Biochemist: What is the target, and what kind of site does it offer?

Structural biologist: It is a MORN repeat variant from Gammaproteobacteria, possibly one domain of a larger protein. The site consists mostly of strands, with some adjoining loops.

Biochemist: The target sequence is: MRAILFWLVLLGCSSTVHGADYLRDKSEVRSLLEGQILQGTYLRTGSAYTLEFAEDGTLRNSSGAEGRWWVNDQGQYCREWLSGRLKGNKACLDLMAEDDGGIAIYSRGKRVAEGLLTGSR

The binder is a nanobody, numbered sequentially along its chain, and it starts as: QVQLQESGGGLVQAGGSLRLSCAASGSISGIYIMGWYRQAPGKQRELVAAINDAGGTFYANSVKGRFTISRDNAANTVYLQMNSLKPEDTAVYYCNVIIRIRKYLFSEYWGQGTQVTVSS

Predicted starting complex, target first:
Amino acid sequence: MRAILFWLVLLGCSSTVHGADYLRDKSEVRSLLEGQILQGTYLRTGSAYTLEFAEDGTLRNSSGAEGRWWVNDQGQYCREWLSGRLKGNKACLDLMAEDDGGIAIYSRGKRVAEGLLTGSR
Amino acid sequence: QVQLQESGGGLVQAGGSLRLSCAASGSISGIYIMGWYRQAPGKQRELVAAINDAGGTFYANSVKGRFTISRDNAANTVYLQMNSLKPEDTAVYYCNVIIRIRKYLFSEYWGQGTQVTVSS
């Protein structure tokens, strides 16, 4: 007879907000990135970029720079560039997963890059 | 071995349309992502649009609302419908295809490029 069943069925109260929340699980983020290529745009400049997340922790970008990547205990994607224009730069960045392999990268709450992962593993 | 065959470039008036095509052929186990890059003289190469094997798409902000990427998986072909073309869209457009070779190994292929020239 009543909205009480809708209230329970909706479990809208149980829905976690996902579009605004960063990924936080270390193992899930590592599984998402490991062995994948991210093709995207750096938002400040509009420039194309590609990140290759090698299984052994090696990181390469489309300019030929090499670095290391890992995921910290907060589920952030961390990297340190060992060559190229940003040699010595180290950062840990928040990720937001979007539909169908979309990925956004945030630095201190600001969206700095976005792109598309190579799809399913 | 994979070969990419690009077509559809050319000269067009501002406000016009072009449709680029890129067909992949050869020994293909599975195409994970297909895309279009462009490079104008004196500029860095930029990603214009990409589409993955789940139908996810990405567009550069400069082309959103004007360009549409699509793929025909049976033909291993990617398309770029370019509408409302501007002189700033003048560039060589390159097809890019990424194929999974093994669980953690990808191979990347590039087309030879096709010129798009938009006259004012």
């Amino acid at each position: 007879m009543r909205a009480i069943l809708f209230w329970l069925v909706l479990l809208g109260c149980s829905s976690t907000v996902h579009g605004a929340d960063y990924l936080r699980d270390k193992s899930e983020v590592r599984s998402l990135l490991e062995g994948q290529i991210l093709q995207g745009t750096y938002l400040r400049t509009g420039s194309a970029y590609t990140l290759e997340f090698a299984e052994d922790g090696t990181l390469r970008n489309s300019s030929g720079a090499e670095g290391r990547w890992w995921v910290n205990d907060q589920g952030q994607y961390c990297r340190e560039w060992l060559s190229g224009r940003l040699k010595g730069n180290k950062a840990c960045l928040d990720l937001m997963a979007e539909d169908d392999g979309g990925i956004a990268i945030y630095s201190r709450g600001k969206r700095v890059a976005e792109g598309l992962l190579t799809g399913s593993r | 071995q994979v070969q990419l065959q690009e077509s559809g470039g050319g000269l067009v008036q501002a406000g016009g349309s072009l449709r680029l095509s890129c067909a992949a052929s050869g020994s293909i186990s599975g195409i994970y992502i297909m895309g279009w890059y462009r490079q104008a003289p004196g500029k860095q190469r930029e990603l214009v649009a990409a589409i993955n094997d789940a139908g996810g798409t990405f567009y550069a902000n400069s082309v959103k609302g004007r360009f549409t990427i699509s793929r025909d998986n049976a033909a291993n072909t990617v398309y770029l419908q370019m509408n409302s073309l501007k002189p700033e869209d003048t560039a060589v457009y390159y097809c890019n295809v990424i194929i999974r070779i093994r669980k953690y190994l990808f191979s990347e292929y590039w087309g030879q490029g096709t010129q798009v020239t938009v006259s004012s």

Structural biologist: Every structure and binding effect we discuss is computed, not measured. Each trial makes one or more swaps in the template, meaning the best design so far, and is compared with it.

Biochemist: Trial 1 is Phe106Tyr, in the binder's CDR3 loop. What does the phenylalanine touch?

Structural biologist: The starting binder has no reliable placement on the target, so none of its residues has known partners. The swap is disfavored by the calculation. Adding a hydroxyl to the ring leaves the placement unresolved.

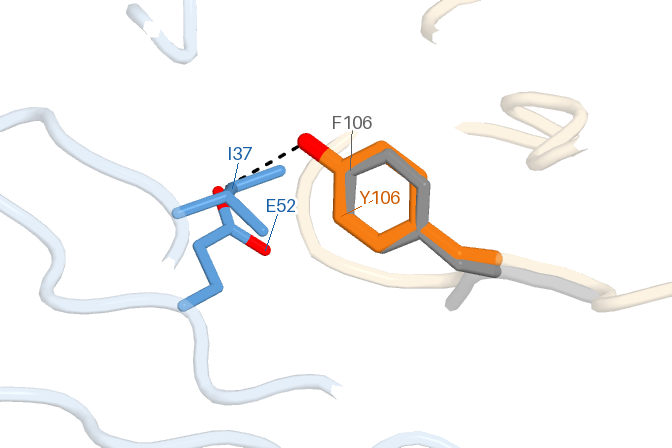
Phe106Tyr near target Ile37 and Glu52, with the old binder overlaid on the new pose; the old side chain is gray, the new one orange and target residues blue. In every panel, a dashed line is a polar contact in that particular model; the discussion ignores those that don't recur across predictions.

Biochemist: Trial 2 pairs Ile33Val in CDR1 with Phe106Leu.

Structural biologist: This variant is predicted to bind more weakly. Both side chains shrink while staying hydrophobic, but without a trustworthy pose I cannot blame either.

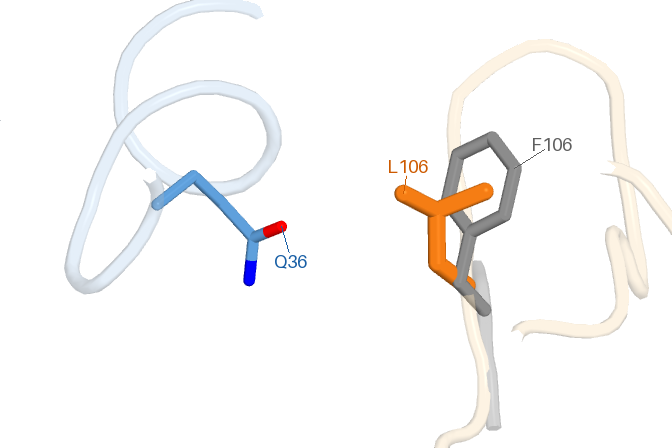
Phe106Leu near target Gln36, with the old binder overlaid on the new pose.

Biochemist: What about Phe58Asn, in CDR2, for trial 3?

Structural biologist: The predicted effect is negative. A small polar amide replaces an aromatic ring, and the binder's position remains uncertain.

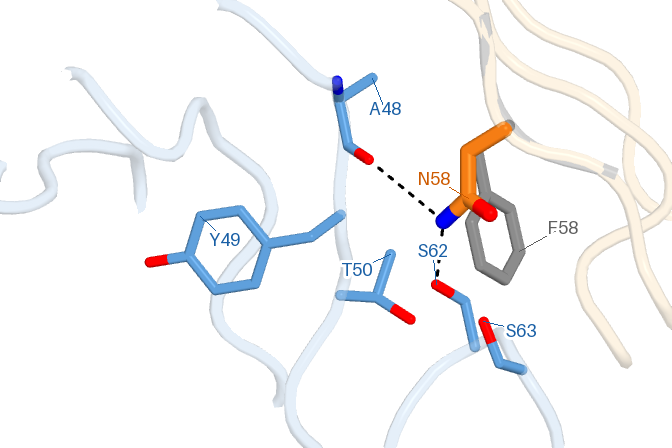
Phe58Asn near target Ala48, Tyr49 and Thr50, with the old binder overlaid on the new pose.

Biochemist: Trial 4 is Ile98Leu in CDR3, which only moves a branch in the side chain.

Structural biologist: The calculation disfavors it, and there are no dependable contacts to explain why.

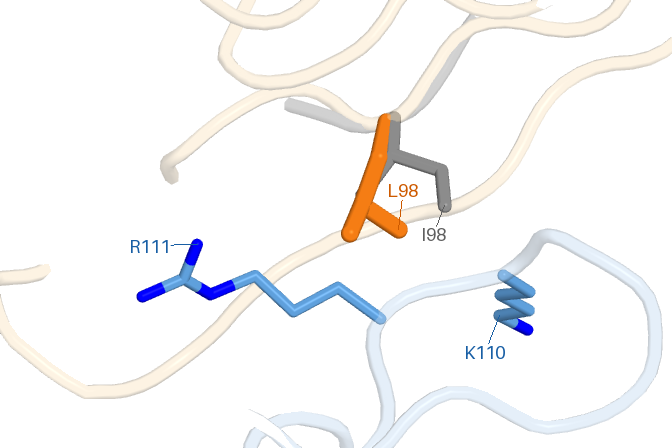
Ile98Leu near target Lys110 and Arg111, with the old binder overlaid on the new pose.

Biochemist: Trial 5 makes two CDR2 swaps, Asp53Ser and Gly56Trp.

Structural biologist: Weaker binding is predicted. The loop loses a charge and gains a bulky ring, but still finds no clear place on the target.

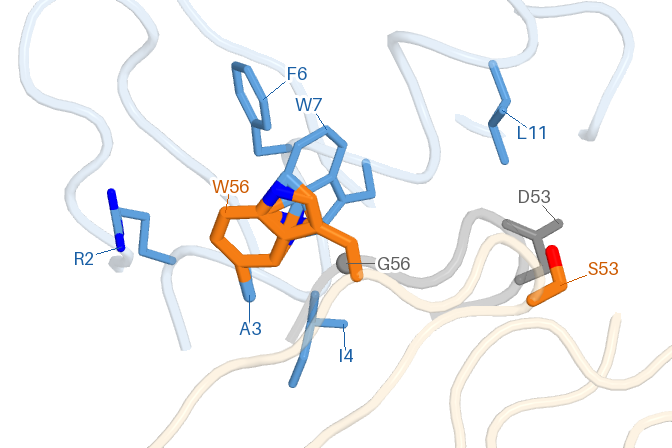
Gly56Trp and Asp53Ser near target Ile4, Phe6 and Trp7, with the old binder overlaid on the new pose.

Biochemist: And trial 6, Ile33Tyr with Arg100Asp?

Structural biologist: Their predicted effect is negative. CDR1 gains a ring while a CDR3 charge reverses, and I cannot separate the two effects or trust the pose.

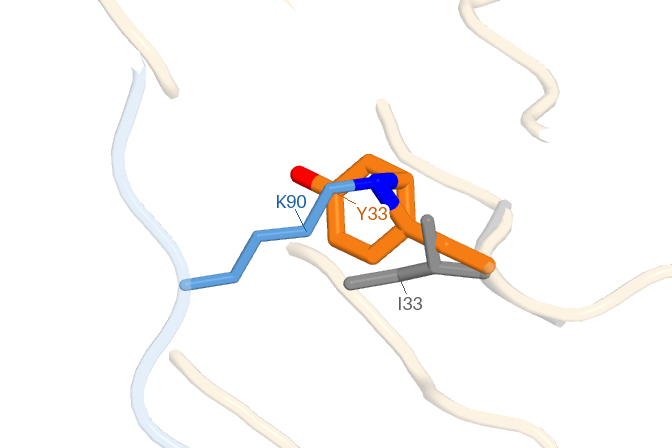
Ile33Tyr near target Lys90, with the old binder overlaid on the new pose.

Biochemist: Trial 7 combines Phe58Thr and Ile98Ser.

Structural biologist: The pair is disfavored by the calculation. Losing hydrophobic surface might matter, although that is a guess while the binder remains unplaced.

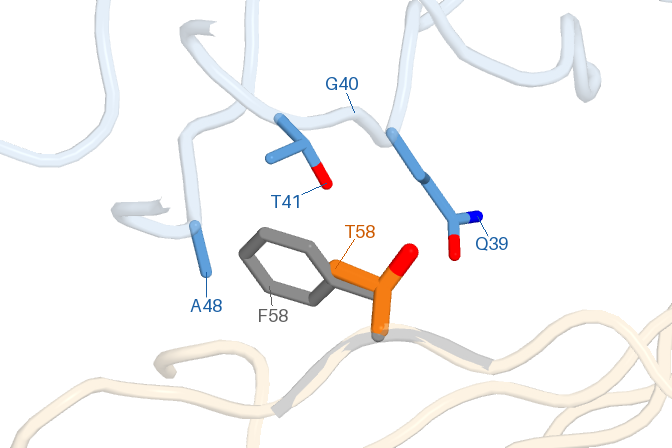
Phe58Thr near target Gln39, Thr41 and Ala48, with the old binder overlaid on the new pose.

Biochemist: Trial 8 puts Ile51Val and Gly56Phe into CDR2.

Structural biologist: That design is predicted to bind more weakly. As in every comparison so far, neither design has a credible pose, so the chemical lesson is limited. The starting sequence remains the template.

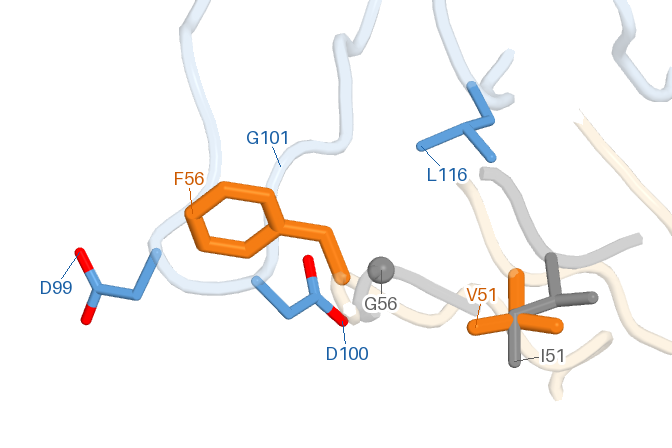
Gly56Phe and Ile51Val with target Asp100, Gly101 and Leu116.

Biochemist: Trial 9 combines Leu105Gly and Phe106Tyr in CDR3.

Structural biologist: Neither old residue has assignable contacts. The variant is predicted to bind far more tightly and becomes the template. It now has a defined pose: binder Tyr106 lies against target Ile37, Thr50 and Glu52 and hydrogen-bonds to that threonine, while binder Gly105 grazes target Glu52.

The tyrosine alone was disfavored in trial 1, so the glycine matters here. It may remove an obstructing side chain or let the loop bend to lay the ring across the strands.

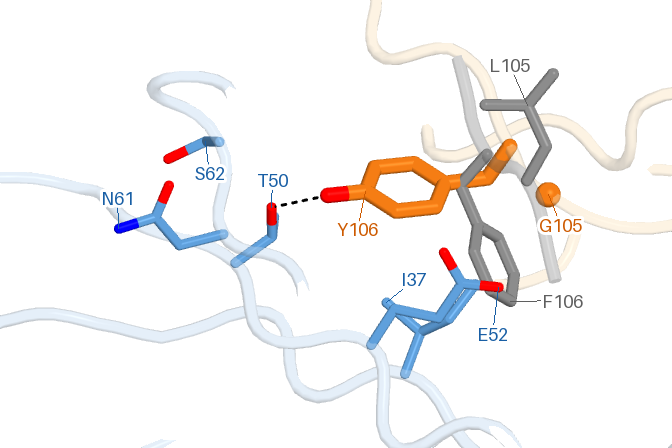
Phe106Tyr and Leu105Gly near target Ile37, Thr50 and Glu52, with the old binder overlaid on the new pose.

Biochemist: Trial 10 changes the same positions, with Gly105Arg and Tyr106Val.

Structural biologist: These replace the residues meeting target Ile37, Thr50 and Glu52. The predicted effect is strongly negative, and the pose becomes unreliable. Arginine may crowd the loop, or valine may cover too little of the patch, or both.

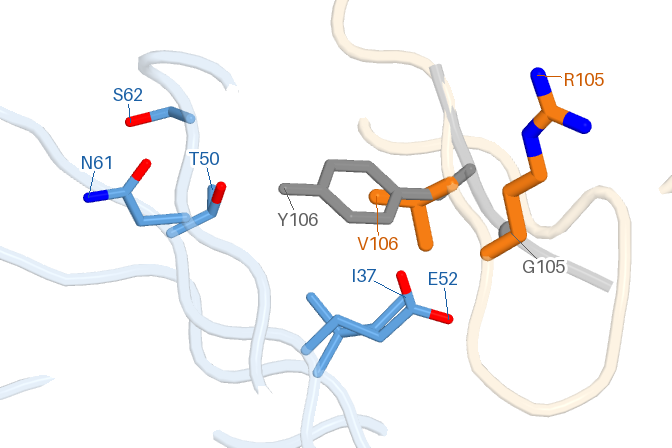
Tyr106Val and Gly105Arg near target Ile37, Thr50 and Glu52, with the variant overlaid on the template's pose.

Biochemist: Trial 11 is Ile33Gln with Tyr106Asn.

Structural biologist: Binder Ile33 rests against target Gln39, Leu116 and Thr118, and the tyrosine covers the patch just described. The calculation strongly disfavors the pair, and the binder can no longer be placed. Polar amides probably substitute poorly for these packing surfaces, though neither swap is isolated.

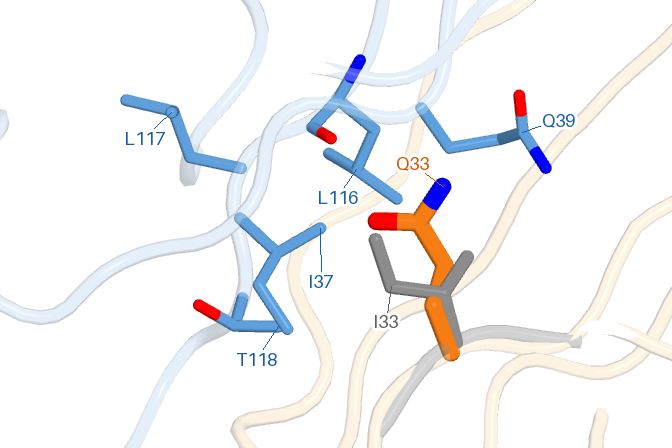
Ile33Gln near target Gln39, Leu116 and Thr118, with the variant overlaid on the template's pose.

Biochemist: What does Gly56Trp do alone, in trial 12?

Structural biologist: The glycine lightly brushes target Asp100 and Leu116. With tryptophan, the binder is predicted to bind more weakly. The ring does press against target Gly101, but that contact may not repay the cost of fitting bulk into a close approach.

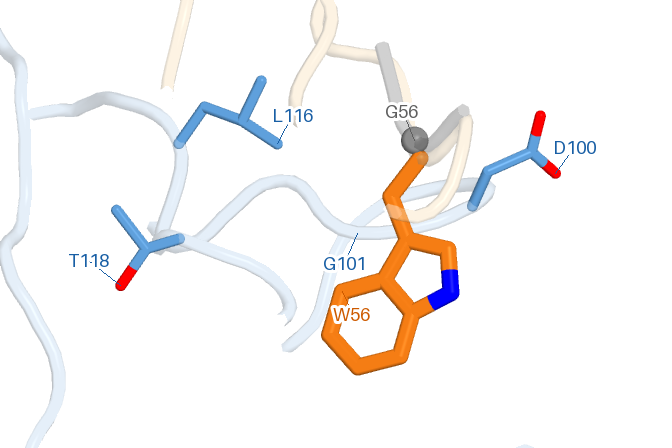
Gly56Trp with target Asp100, Gly101 and Leu116.

Biochemist: Trial 13 is Tyr32Glu, in CDR1.

Structural biologist: The tyrosine contacts target Ile37 and Thr118. This swap is favored by the calculation and joins the template. Glutamate keeps only the threonine contact, but other residues shift. Binder Arg100 gains a hydrogen bond to the backbone of target Gly35. In the binder's framework, Gln44 trades packing against target Thr45 for hydrogen bonds to that residue's backbone and to target Ser47.

Meanwhile, binder Tyr37 loses its hydrogen bond to the backbone of target Gly40, and binder Leu47 leaves target Thr41. The benefit may come from the whole binder settling differently, since the new charge has no evident partner.

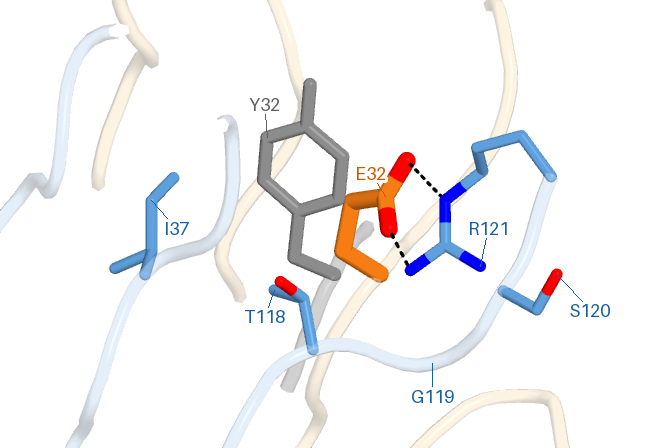
Tyr32Glu with target Ile37, Thr118 and Arg121.

Biochemist: Trial 14 brings Asn52His to CDR2.

Structural biologist: The asparagine sits against target Leu116 and hydrogen-bonds to the backbone of target Leu117. Much weaker binding is predicted, with no dependable pose. Histidine can form hydrogen bonds too, but its larger ring probably cannot reproduce the amide's fit against this strand.

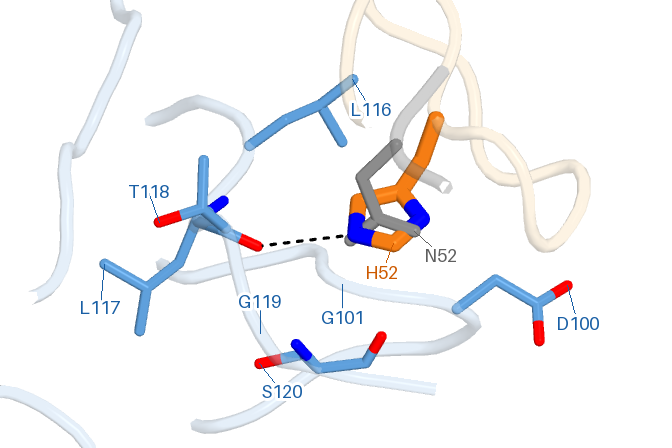
Asn52His with target Leu116, Leu117 and Thr118.

Biochemist: And Glu108Gln in CDR3, for trial 15?

Structural biologist: The glutamate only skims target Gln39 and Thr50. Predicted binding is essentially unchanged, so the template keeps glutamate. Glutamine adds a hydrogen bond to target Thr50, but such a bond may gain little over bonding to water.

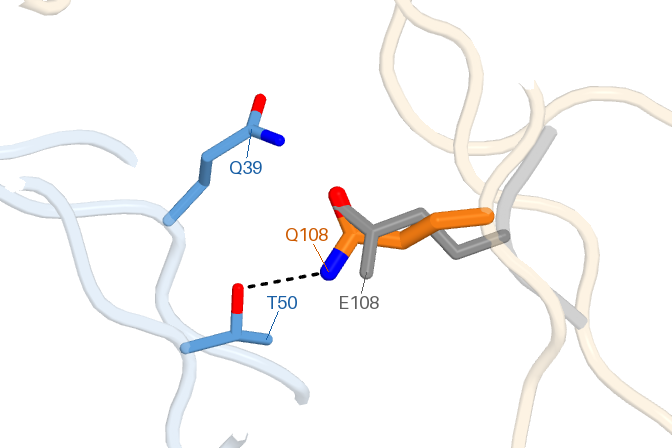
Glu108Gln with target Gln39 and Thr50.

Biochemist: Trial 16 is Tyr106Phe, restoring the starting residue.

Structural biologist: In this template the tyrosine still covers target Ile37, Thr50 and Glu52, though without its earlier hydrogen bond. The predicted effect is negative. Phenylalanine keeps those partners and adds target Asn61 and Ser62. Binder Phe58 also reaches target Leu116, and binder Glu108 hydrogen-bonds to target Thr50.

However, binder Gln44 loses its hydrogen bonds to target Thr45 and Ser47. Either ring seems able to support a pose, while the hydroxyl may favor a better overall seating.

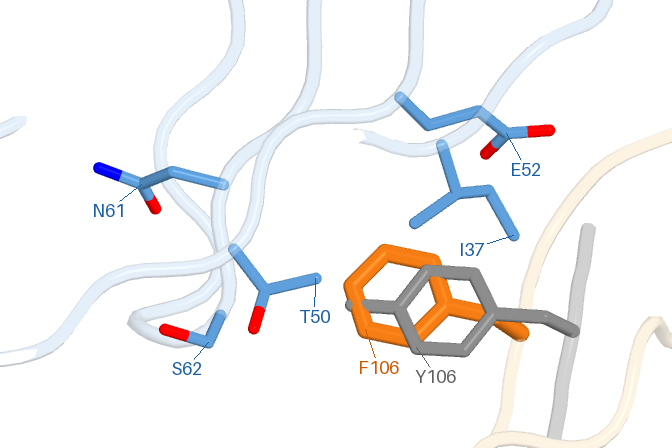
Tyr106Phe with target Ile37, Thr50, Glu52, Asn61 and Ser62.

Biochemist: Trial 17 is Asn52Tyr.

Structural biologist: This replaces the amide that meets target Leu116 and the Leu117 backbone. It is heavily disfavored by the calculation, and the placement becomes uncertain. As with histidine, a ring is probably too large for this spot.

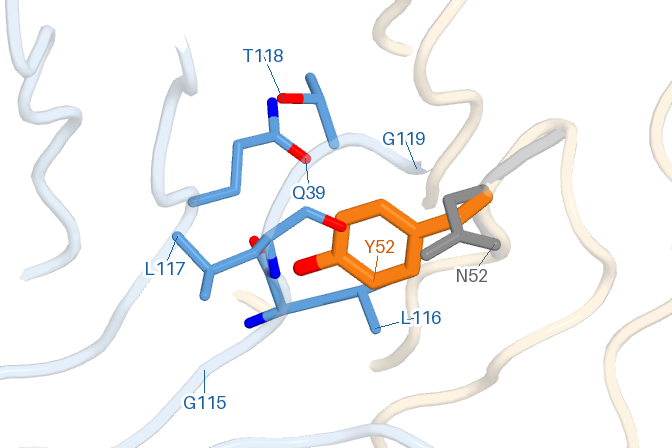
Asn52Tyr near target Leu116, Leu117 and Thr118, with the variant overlaid on the template's pose.

Biochemist: What about Gly56Ser, in trial 18?

Structural biologist: The glycine now makes glancing contact with target Asp100, Gly101 and Leu116. The serine variant is predicted to bind more weakly. Serine leans on target Gly101, and binder Gln44 loses its hydrogen bond to the backbone of target Thr45. Since small and large replacements are both disfavored, glycine's backbone freedom may matter as much as its size.

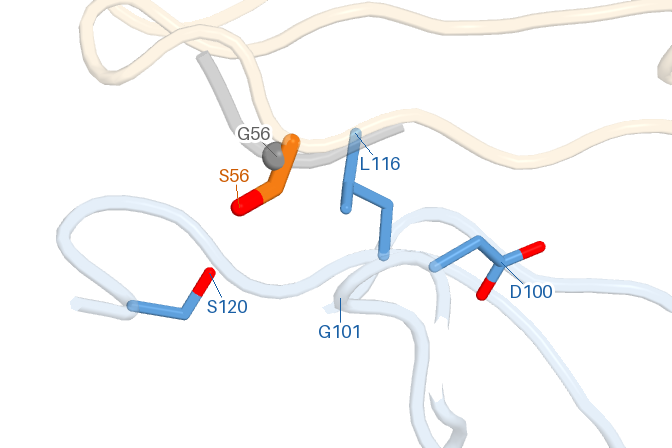
Gly56Ser with target Asp100, Gly101 and Leu116.

Biochemist: Which design comes out best overall?

Structural biologist: The one carrying Tyr32Glu, Leu105Gly and Phe106Tyr. It is predicted to bind far more tightly than the start, with a confidently modelled interface. Its sequence is: QVQLQESGGGLVQAGGSLRLSCAASGSISGIEIMGWYRQAPGKQRELVAAINDAGGTFYANSVKGRFTISRDNAANTVYLQMNSLKPEDTAVYYCNVIIRIRKYGYSEYWGQGTQVTVSS

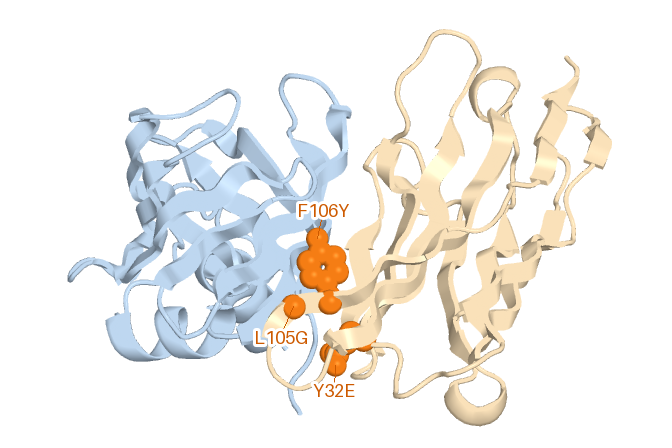
The whole final complex, with the target pale blue, the binder pale orange and side chains that differ from the start as orange spheres.

Biochemist: So what does this target want from a binder?

Structural biologist: The predictions favor glycine at binder position 105, whose backbone hydrogen-bonds to target Glu52 in the final model, beside an aromatic ring at 106, preferably tyrosine, over target Ile37, Thr50 and Glu52. In CDR2 they favor a compact asparagine at 52, reaching the target's Leu117 backbone, and glycine at 56. In CDR1 they prefer glutamate to tyrosine at 32. Binder Ile33, against target Gln39 and Thr118, seems worth keeping, though it is never swapped alone.

Other support is inferred from the model. Binder Tyr37 and Asn96 hydrogen-bond to target Gln39, with binder Leu47 and Ile98 packed around it, and binder Phe58 covers target Glu114 and Gly115. Binder Gln44, Thr57 and Arg100 add hydrogen bonds to the target's backbone.

On the binder, the predictions argue against rings at 52, added side chains at 56, and combinations that remove the ring at 106. They also caution against choosing a swap simply because it adds contacts.